# Minibinder design against an Actinomycetes acyl carrier protein

The target is an acyl carrier protein from Actinomycetes.

Target sequence: MTTQPTDLDTLEKLVIQQIEEETGHQNVTLAGKLNELDMDSLTFSEVLMNLERQLGVGLDLVETFEINRDTSVADLLRAISAEL

Starting binder: SPPMTDAELKEQNSRMAGIMKKVLKMSPAEAAESLISLLKNKIPLPVRFGEPINEEYVKALKKLLSELEKASDDEVKGIIQKYIAYFEGIVAQ

Predicted structure:
Amino acid sequence: MTTQPTDLDTLEKLVIQQIEEETGHQNVTLAGKLNELDMDSLTFSEVLMNLERQLGVGLDLVETFEINRDTSVADLLRAISAEL
Amino acid sequence: SPPMTDAELKEQNSRMAGIMKKVLKMSPAEAAESLISLLKNKIPLPVRFGEPINEEYVKALKKLLSELEKASDDEVKGIIQKYIAYFEGIVAQ
């Protein structure tokens, strides 16, 4: 049994919680795609801003991650984890 | 694809003003840091999401970002309030 410096289960819950709060969708899963969750660029920017505050770190996903309509919540979680 | 409609622009302005009002509740340093981060993502991301762009809106966001990056803590809240009025279509007094 191993743990990450940032608990991945905790990070997953935070990401899903922020997506649900900002989009109004319930029961968001890792397989969910951002496009299908009505996630436009401003909502996504709000989610990142809120996560940065909760995590106490800056997130800069613009140049290194291809965020697009087909990005899944799992992909987003992976991209955020890579920045930590 | 069609340009951003007036209704879409008003909605974007209103949503941005709403976010800025939430950020105003933070300390000056936290407010600036949060908005700078949000703007750095918001400015380039519409292209990746295939969203329409309004040049005047983008210019206003870039100007806000620049002003926040240069601001002392004492200036931050005033800058934020000025741009809330701008995005809501209220001329600064």

All structures and binding effects described here are predicted by computation, and none has been measured.

## Round 1: K42→E and L45→D

With K42→E and L45→D in binder helix 2, predicted affinity decreases sharply. Originally, K42 hydrogen-bonds to target S41 and, through a backbone contact, S45, and rests on target L42, while L45 packs against target S41 and F44. The variant docks differently: E42 forms a salt bridge with target R78, and D45 has no stable partner. Added negative charge probably suits this partly hydrophobic, acid-flanked surface poorly, though either replacement could be responsible. The starting design remains the running best.

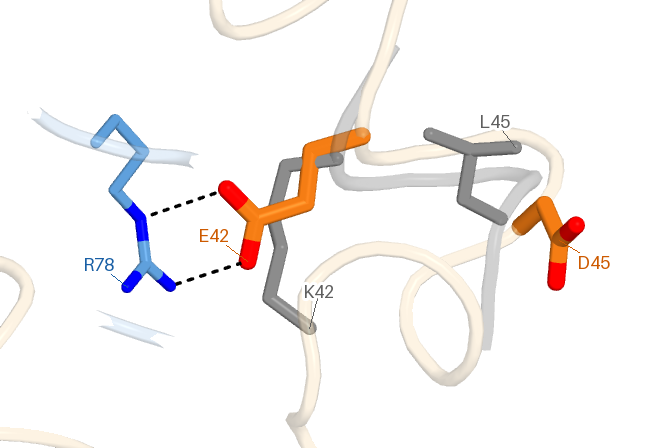
K42→E and L45→D near target R78, with the old binder laid onto the new pose, old side chains in gray, new ones in orange and target residues in blue. Throughout, dashed lines are the polar contacts of just the one model drawn; a bond that most other predictions lack is treated as absent in the text.

## Round 2: N41→T and E51→L

The pair N41→T and E51→L is predicted to be strongly deleterious. In the running best, N41 on helix 2 leans on target V62, and E51, in the following loop, hydrogen-bonds to target S41, including its backbone, despite lying near the like-charged target D40. The variant has no reliable pose. Leucine cannot make glutamate's side-chain hydrogen bonds, which may matter more than relieving the repulsion.

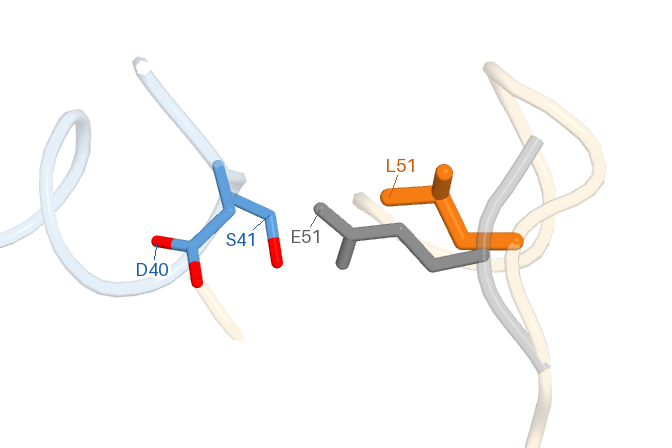
E51→L beside target D40 and S41, with the variant laid onto the earlier pose.

## Round 3: R15→W and M26→G

Predicted affinity is lower with R15→W and M26→G. On helix 1, R15 forms a salt bridge with target D40, hydrogen-bonds to T43 and lies against L42. Tryptophan packs on target L42 and S45 but loses the polar interactions. Glycine at loop position 26 gives up methionine's contact with target R53, and binder I19 shifts from target L42 and E46 to M49. Either replacement could explain the decline.

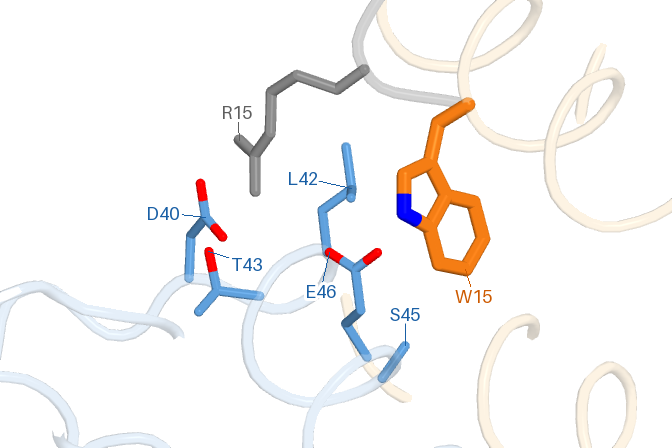
R15→W among target D40, L42, T43, S45 and E46.

## Round 4: I19→S and E51→F

A binder carrying I19→S and E51→F is predicted to bind much more weakly. I19 on helix 1 normally covers target L42 and E46, and serine offers far less nonpolar surface. Phenylalanine, meanwhile, cannot reproduce the side-chain hydrogen bonding of E51 to target S41. No dependable pose emerges, and the two effects cannot be separated.

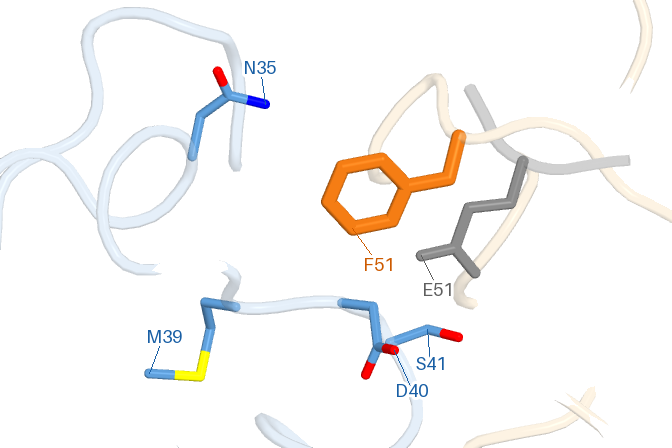
E51→F near target N35, M39, D40 and S41.

## Round 5: S34→K

On its own, S34→K brings a large decrease in predicted affinity. Both residues contact target M49 from helix 2, but lysine also places a positive charge near target R53. Binder E30 now pairs with that arginine, while binder M26 loses it and binder F49 leaves target I67. Repulsion and extra bulk are plausible causes.

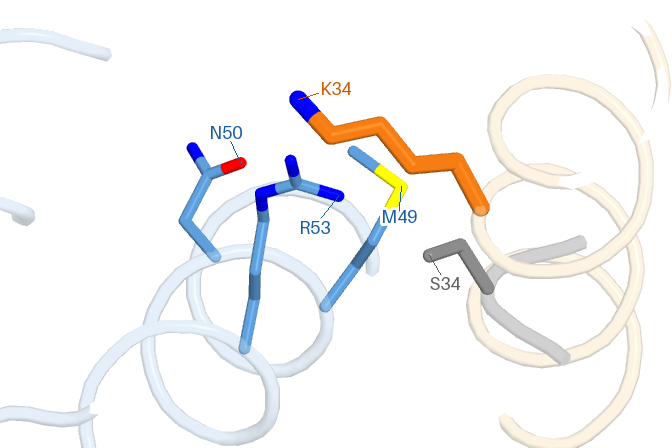
S34→K near target M49, N50 and R53.

## Round 6: V23→H and E51→H

Combining V23→H with E51→H is predicted to be highly deleterious. V23 on helix 1 sits against target M49, a nonpolar contact that a larger, more polar histidine may fit badly. Histidine can hydrogen-bond, but perhaps not as E51 does with target S41. The complex cannot be modelled with confidence, so both explanations are tentative.

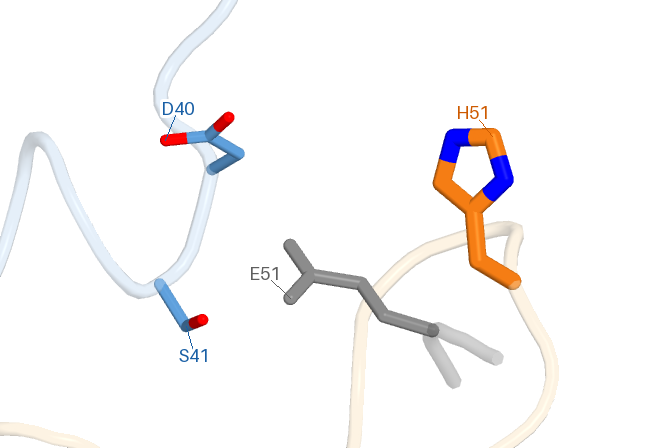
E51→H beside target D40 and S41, with the variant laid onto the earlier pose.

## Round 7: L45→G and F49→L

Together, L45→G and F49→L are predicted to be neutral. On helix 2, glycine loses leucine's contact with target F44 and only grazes S41. F49 lies against target D40, S41, F44 and I67, whereas leucine reaches S41, I67 and N68. This patch appears to tolerate smaller side chains, and the starting design stays in place.

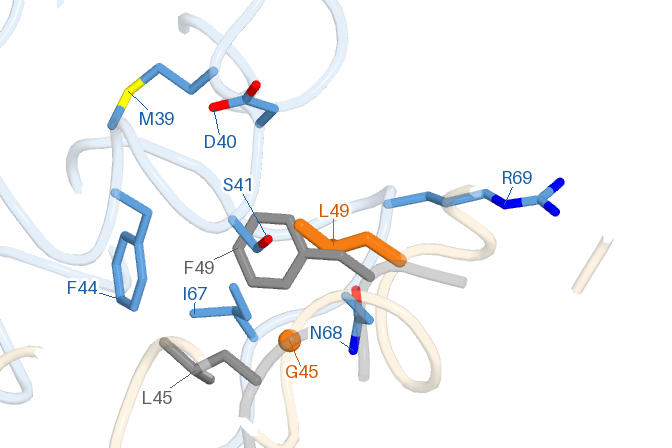
F49→L and L45→G with target M39, D40, S41, F44, I67, N68 and R69.

## Round 8: L45→F

L45→F leaves predicted affinity essentially unchanged. The ring keeps leucine's contact with target F44 and trades S41 for V62 and I67, while binder F49 gains target L34. Taken with round 7, this suggests that size at position 45 matters little. The replacement is not kept.

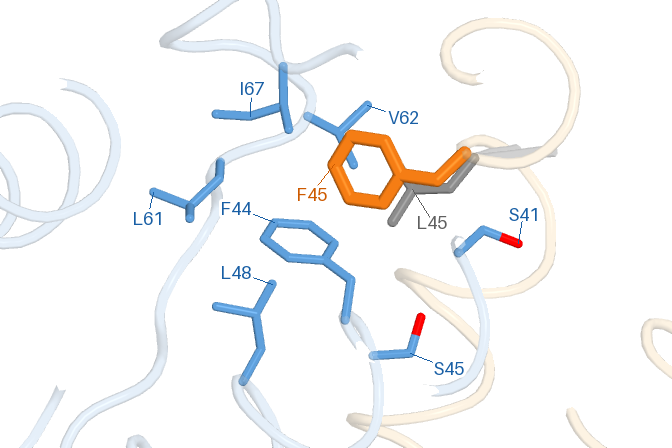
L45→F among target S41, F44, S45, L48, L61, V62 and I67.

## Round 9: M16→L

Predicted affinity is far lower with M16→L. M16 on helix 1 only brushes target L42, yet the variant has no trustworthy pose. The contacts do not explain this; branched leucine might disturb the binder's own packing.

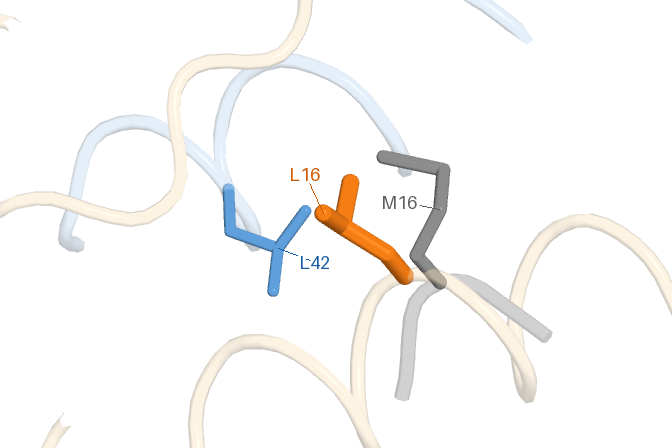
M16→L near target L42.

## Round 10: R48→E

The replacement R48→E is predicted to be beneficial. From helix 2, arginine hydrogen-bonds to the backbone of target V62 and F65 and packs against V62. Glutamate gives this up and makes only glancing contact with target I67, N68 and R69. Elsewhere, binder E30 gains a salt bridge with target R53, and K42 settles against target S41. A negative charge may suit the neighborhood of R69, although no salt bridge appears there and the cause is uncertain. This variant becomes the running best.

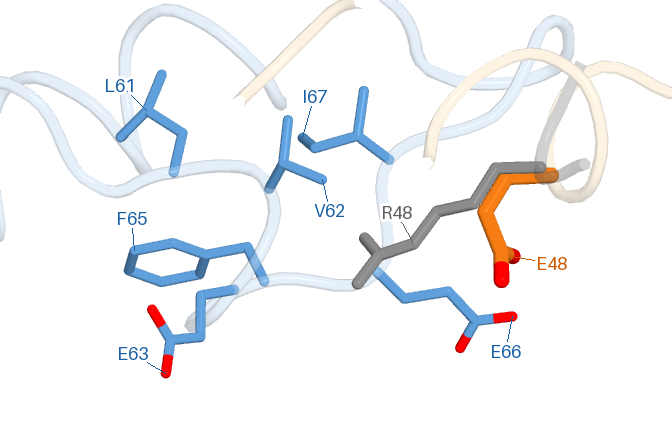
R48→E near target L61, V62, E63, F65, E66 and I67.

## Round 11: R15→N

With R15→N, predicted affinity decreases steeply, and no reliable pose is found. Asparagine is uncharged and probably too short to span target D40, L42 and T43 as arginine does. This single replacement supports the inference from round 3 that arginine's charge and reach matter.

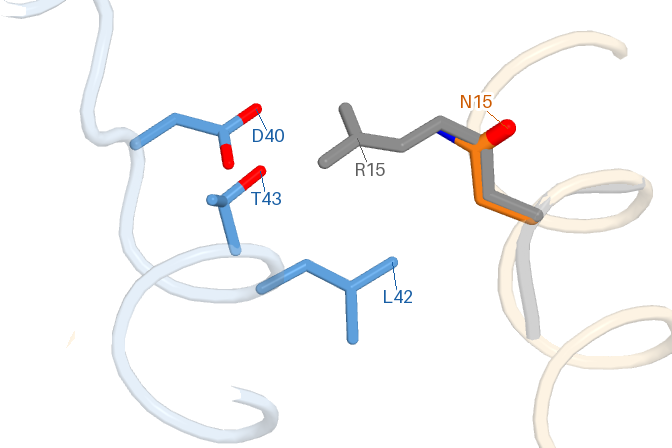
R15→N beside target D40, L42 and T43, with the variant laid onto the earlier pose.

## Round 12: K42→L

K42→L is predicted to be neutral. Leucine loses the hydrogen bond to target S41 but preserves the packing on target S41 and L42 and the backbone hydrogen bond with S45. Positive charge therefore seems dispensable here. The running best keeps lysine.

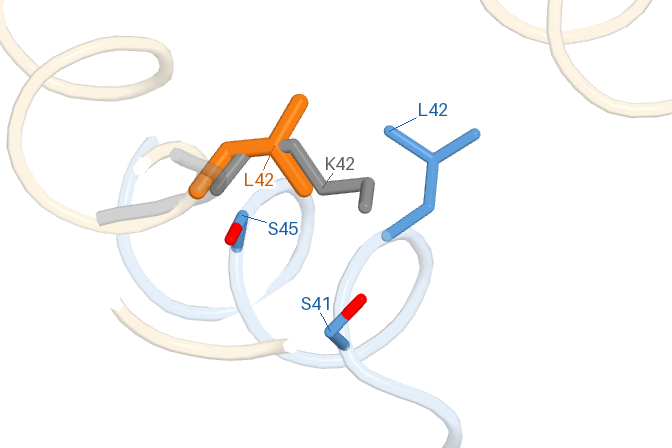
K42→L with target S41, L42 and S45.

## Round 13: K42→H and P46→Q

With K42→H and P46→Q, the binder is predicted to bind more tightly. Histidine retains lysine's interactions with target S41, L42 and S45. Glutamine makes lighter contact with target S41 than proline does, and the salt bridge from binder E30 to target R53 disappears. These contacts do not account for the gain. Removing proline might relax helix 2, but neither replacement is tested alone. Both join R48→E in the running best.

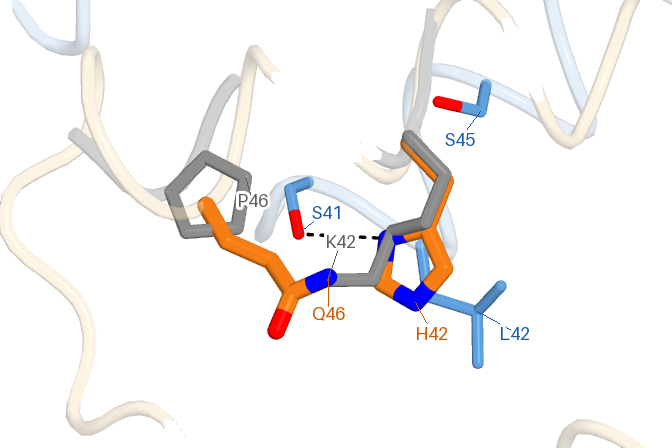
K42→H and P46→Q near target S41, L42 and S45.

## Round 14: K63→S

Predicted affinity holds steady with K63→S. Neither residue at this helix 3 position makes lasting contact with the target, which probably explains the indifference. The replacement is dropped.

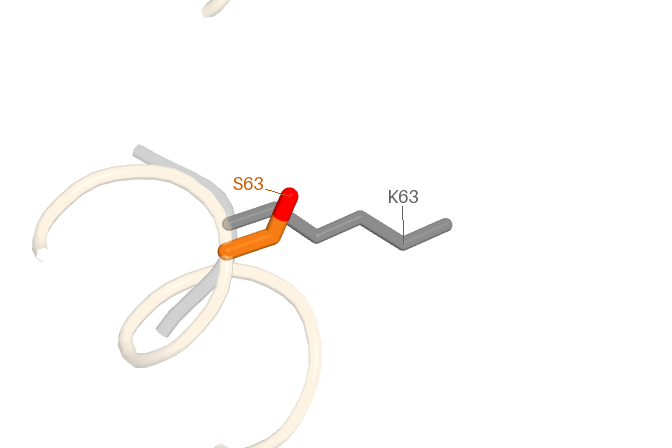
K63→S, with no target residue close enough to draw.

## Round 15: F49→Y

F49→Y is predicted to be deleterious. In the running best, F49 packs against target D40, S41, F44, I67, N68 and R69. Tyrosine gains a backbone hydrogen bond with R69 but loses F44. Since leucine also loses F44 in the neutral round 7, the trouble may instead be fitting a polar hydroxyl into this site. Phenylalanine stays.

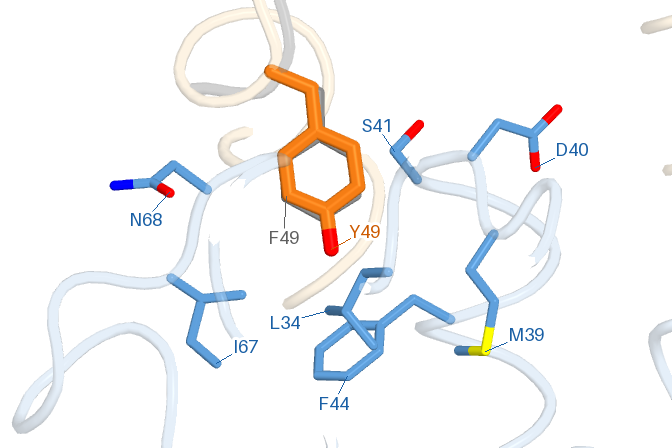
F49→Y among target L34, M39, D40, S41, F44, I67 and N68.

## Round 16: V58→I

The effect of V58→I is predicted to be neutral. Neither side chain on helix 3 engages the target, and a new contact between binder N41 and target S45 brings no evident benefit. Valine is retained.

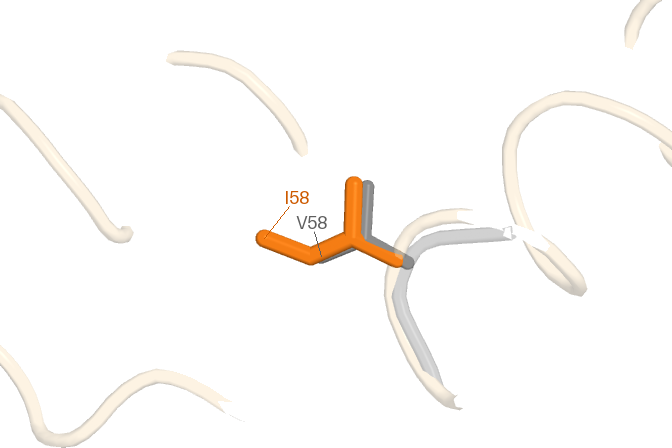
V58→I, with no target residue close enough to draw.

## Round 17: Q12→E

Q12→E makes little difference to predicted affinity. Glutamine on helix 1 skims target L42, while glutamate sits near the like-charged target D40. The salt bridge from binder E30 to target R53 returns and may offset any repulsion. The running best is unchanged.

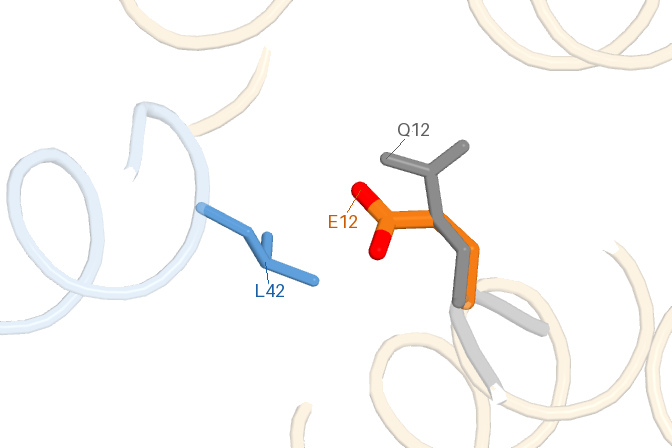
Q12→E near target L42.

## Final design

The best design comes from round 13 and carries K42→H, P46→Q and R48→E. Its interface is confidently modelled, and its predicted affinity is much higher than the starting binder's.

Final binder: SPPMTDAELKEQNSRMAGIMKKVLKMSPAEAAESLISLLKNHIPLQVEFGEPINEEYVKALKKLLSELEKASDDEVKGIIQKYIAYFEGIVAQ

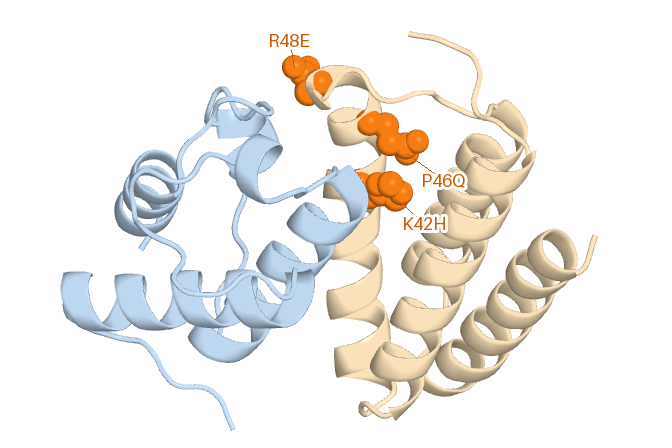
The final complex, with the target in pale blue, the binder in pale orange and side chains that differ from the start as orange spheres.

## What the predictions favor

The predictions favor a binder that combines polar contacts at target D40, S41 and T43 with packing over target L42, F44, M49, V62 and I67. The clearest anchor is binder R15, long and positive, opposite target D40. Binder E51 also looks worth keeping for its hydrogen bonds to target S41, although every replacement there comes paired with another.

Nonpolar I19, V23 and L38 on the binder cover the stretch from target L42 to M49, though none is tested alone. Binder position 49 favors a nonpolar side chain, while position 45 tolerates different sizes. Glutamate is preferred to arginine at 48, and H42 with Q46 is favored as a pair.

The predictions argue against lysine at binder position 34 near target R53, tyrosine at 49, leucine at 16, and acidic residues at 42 and 45 together.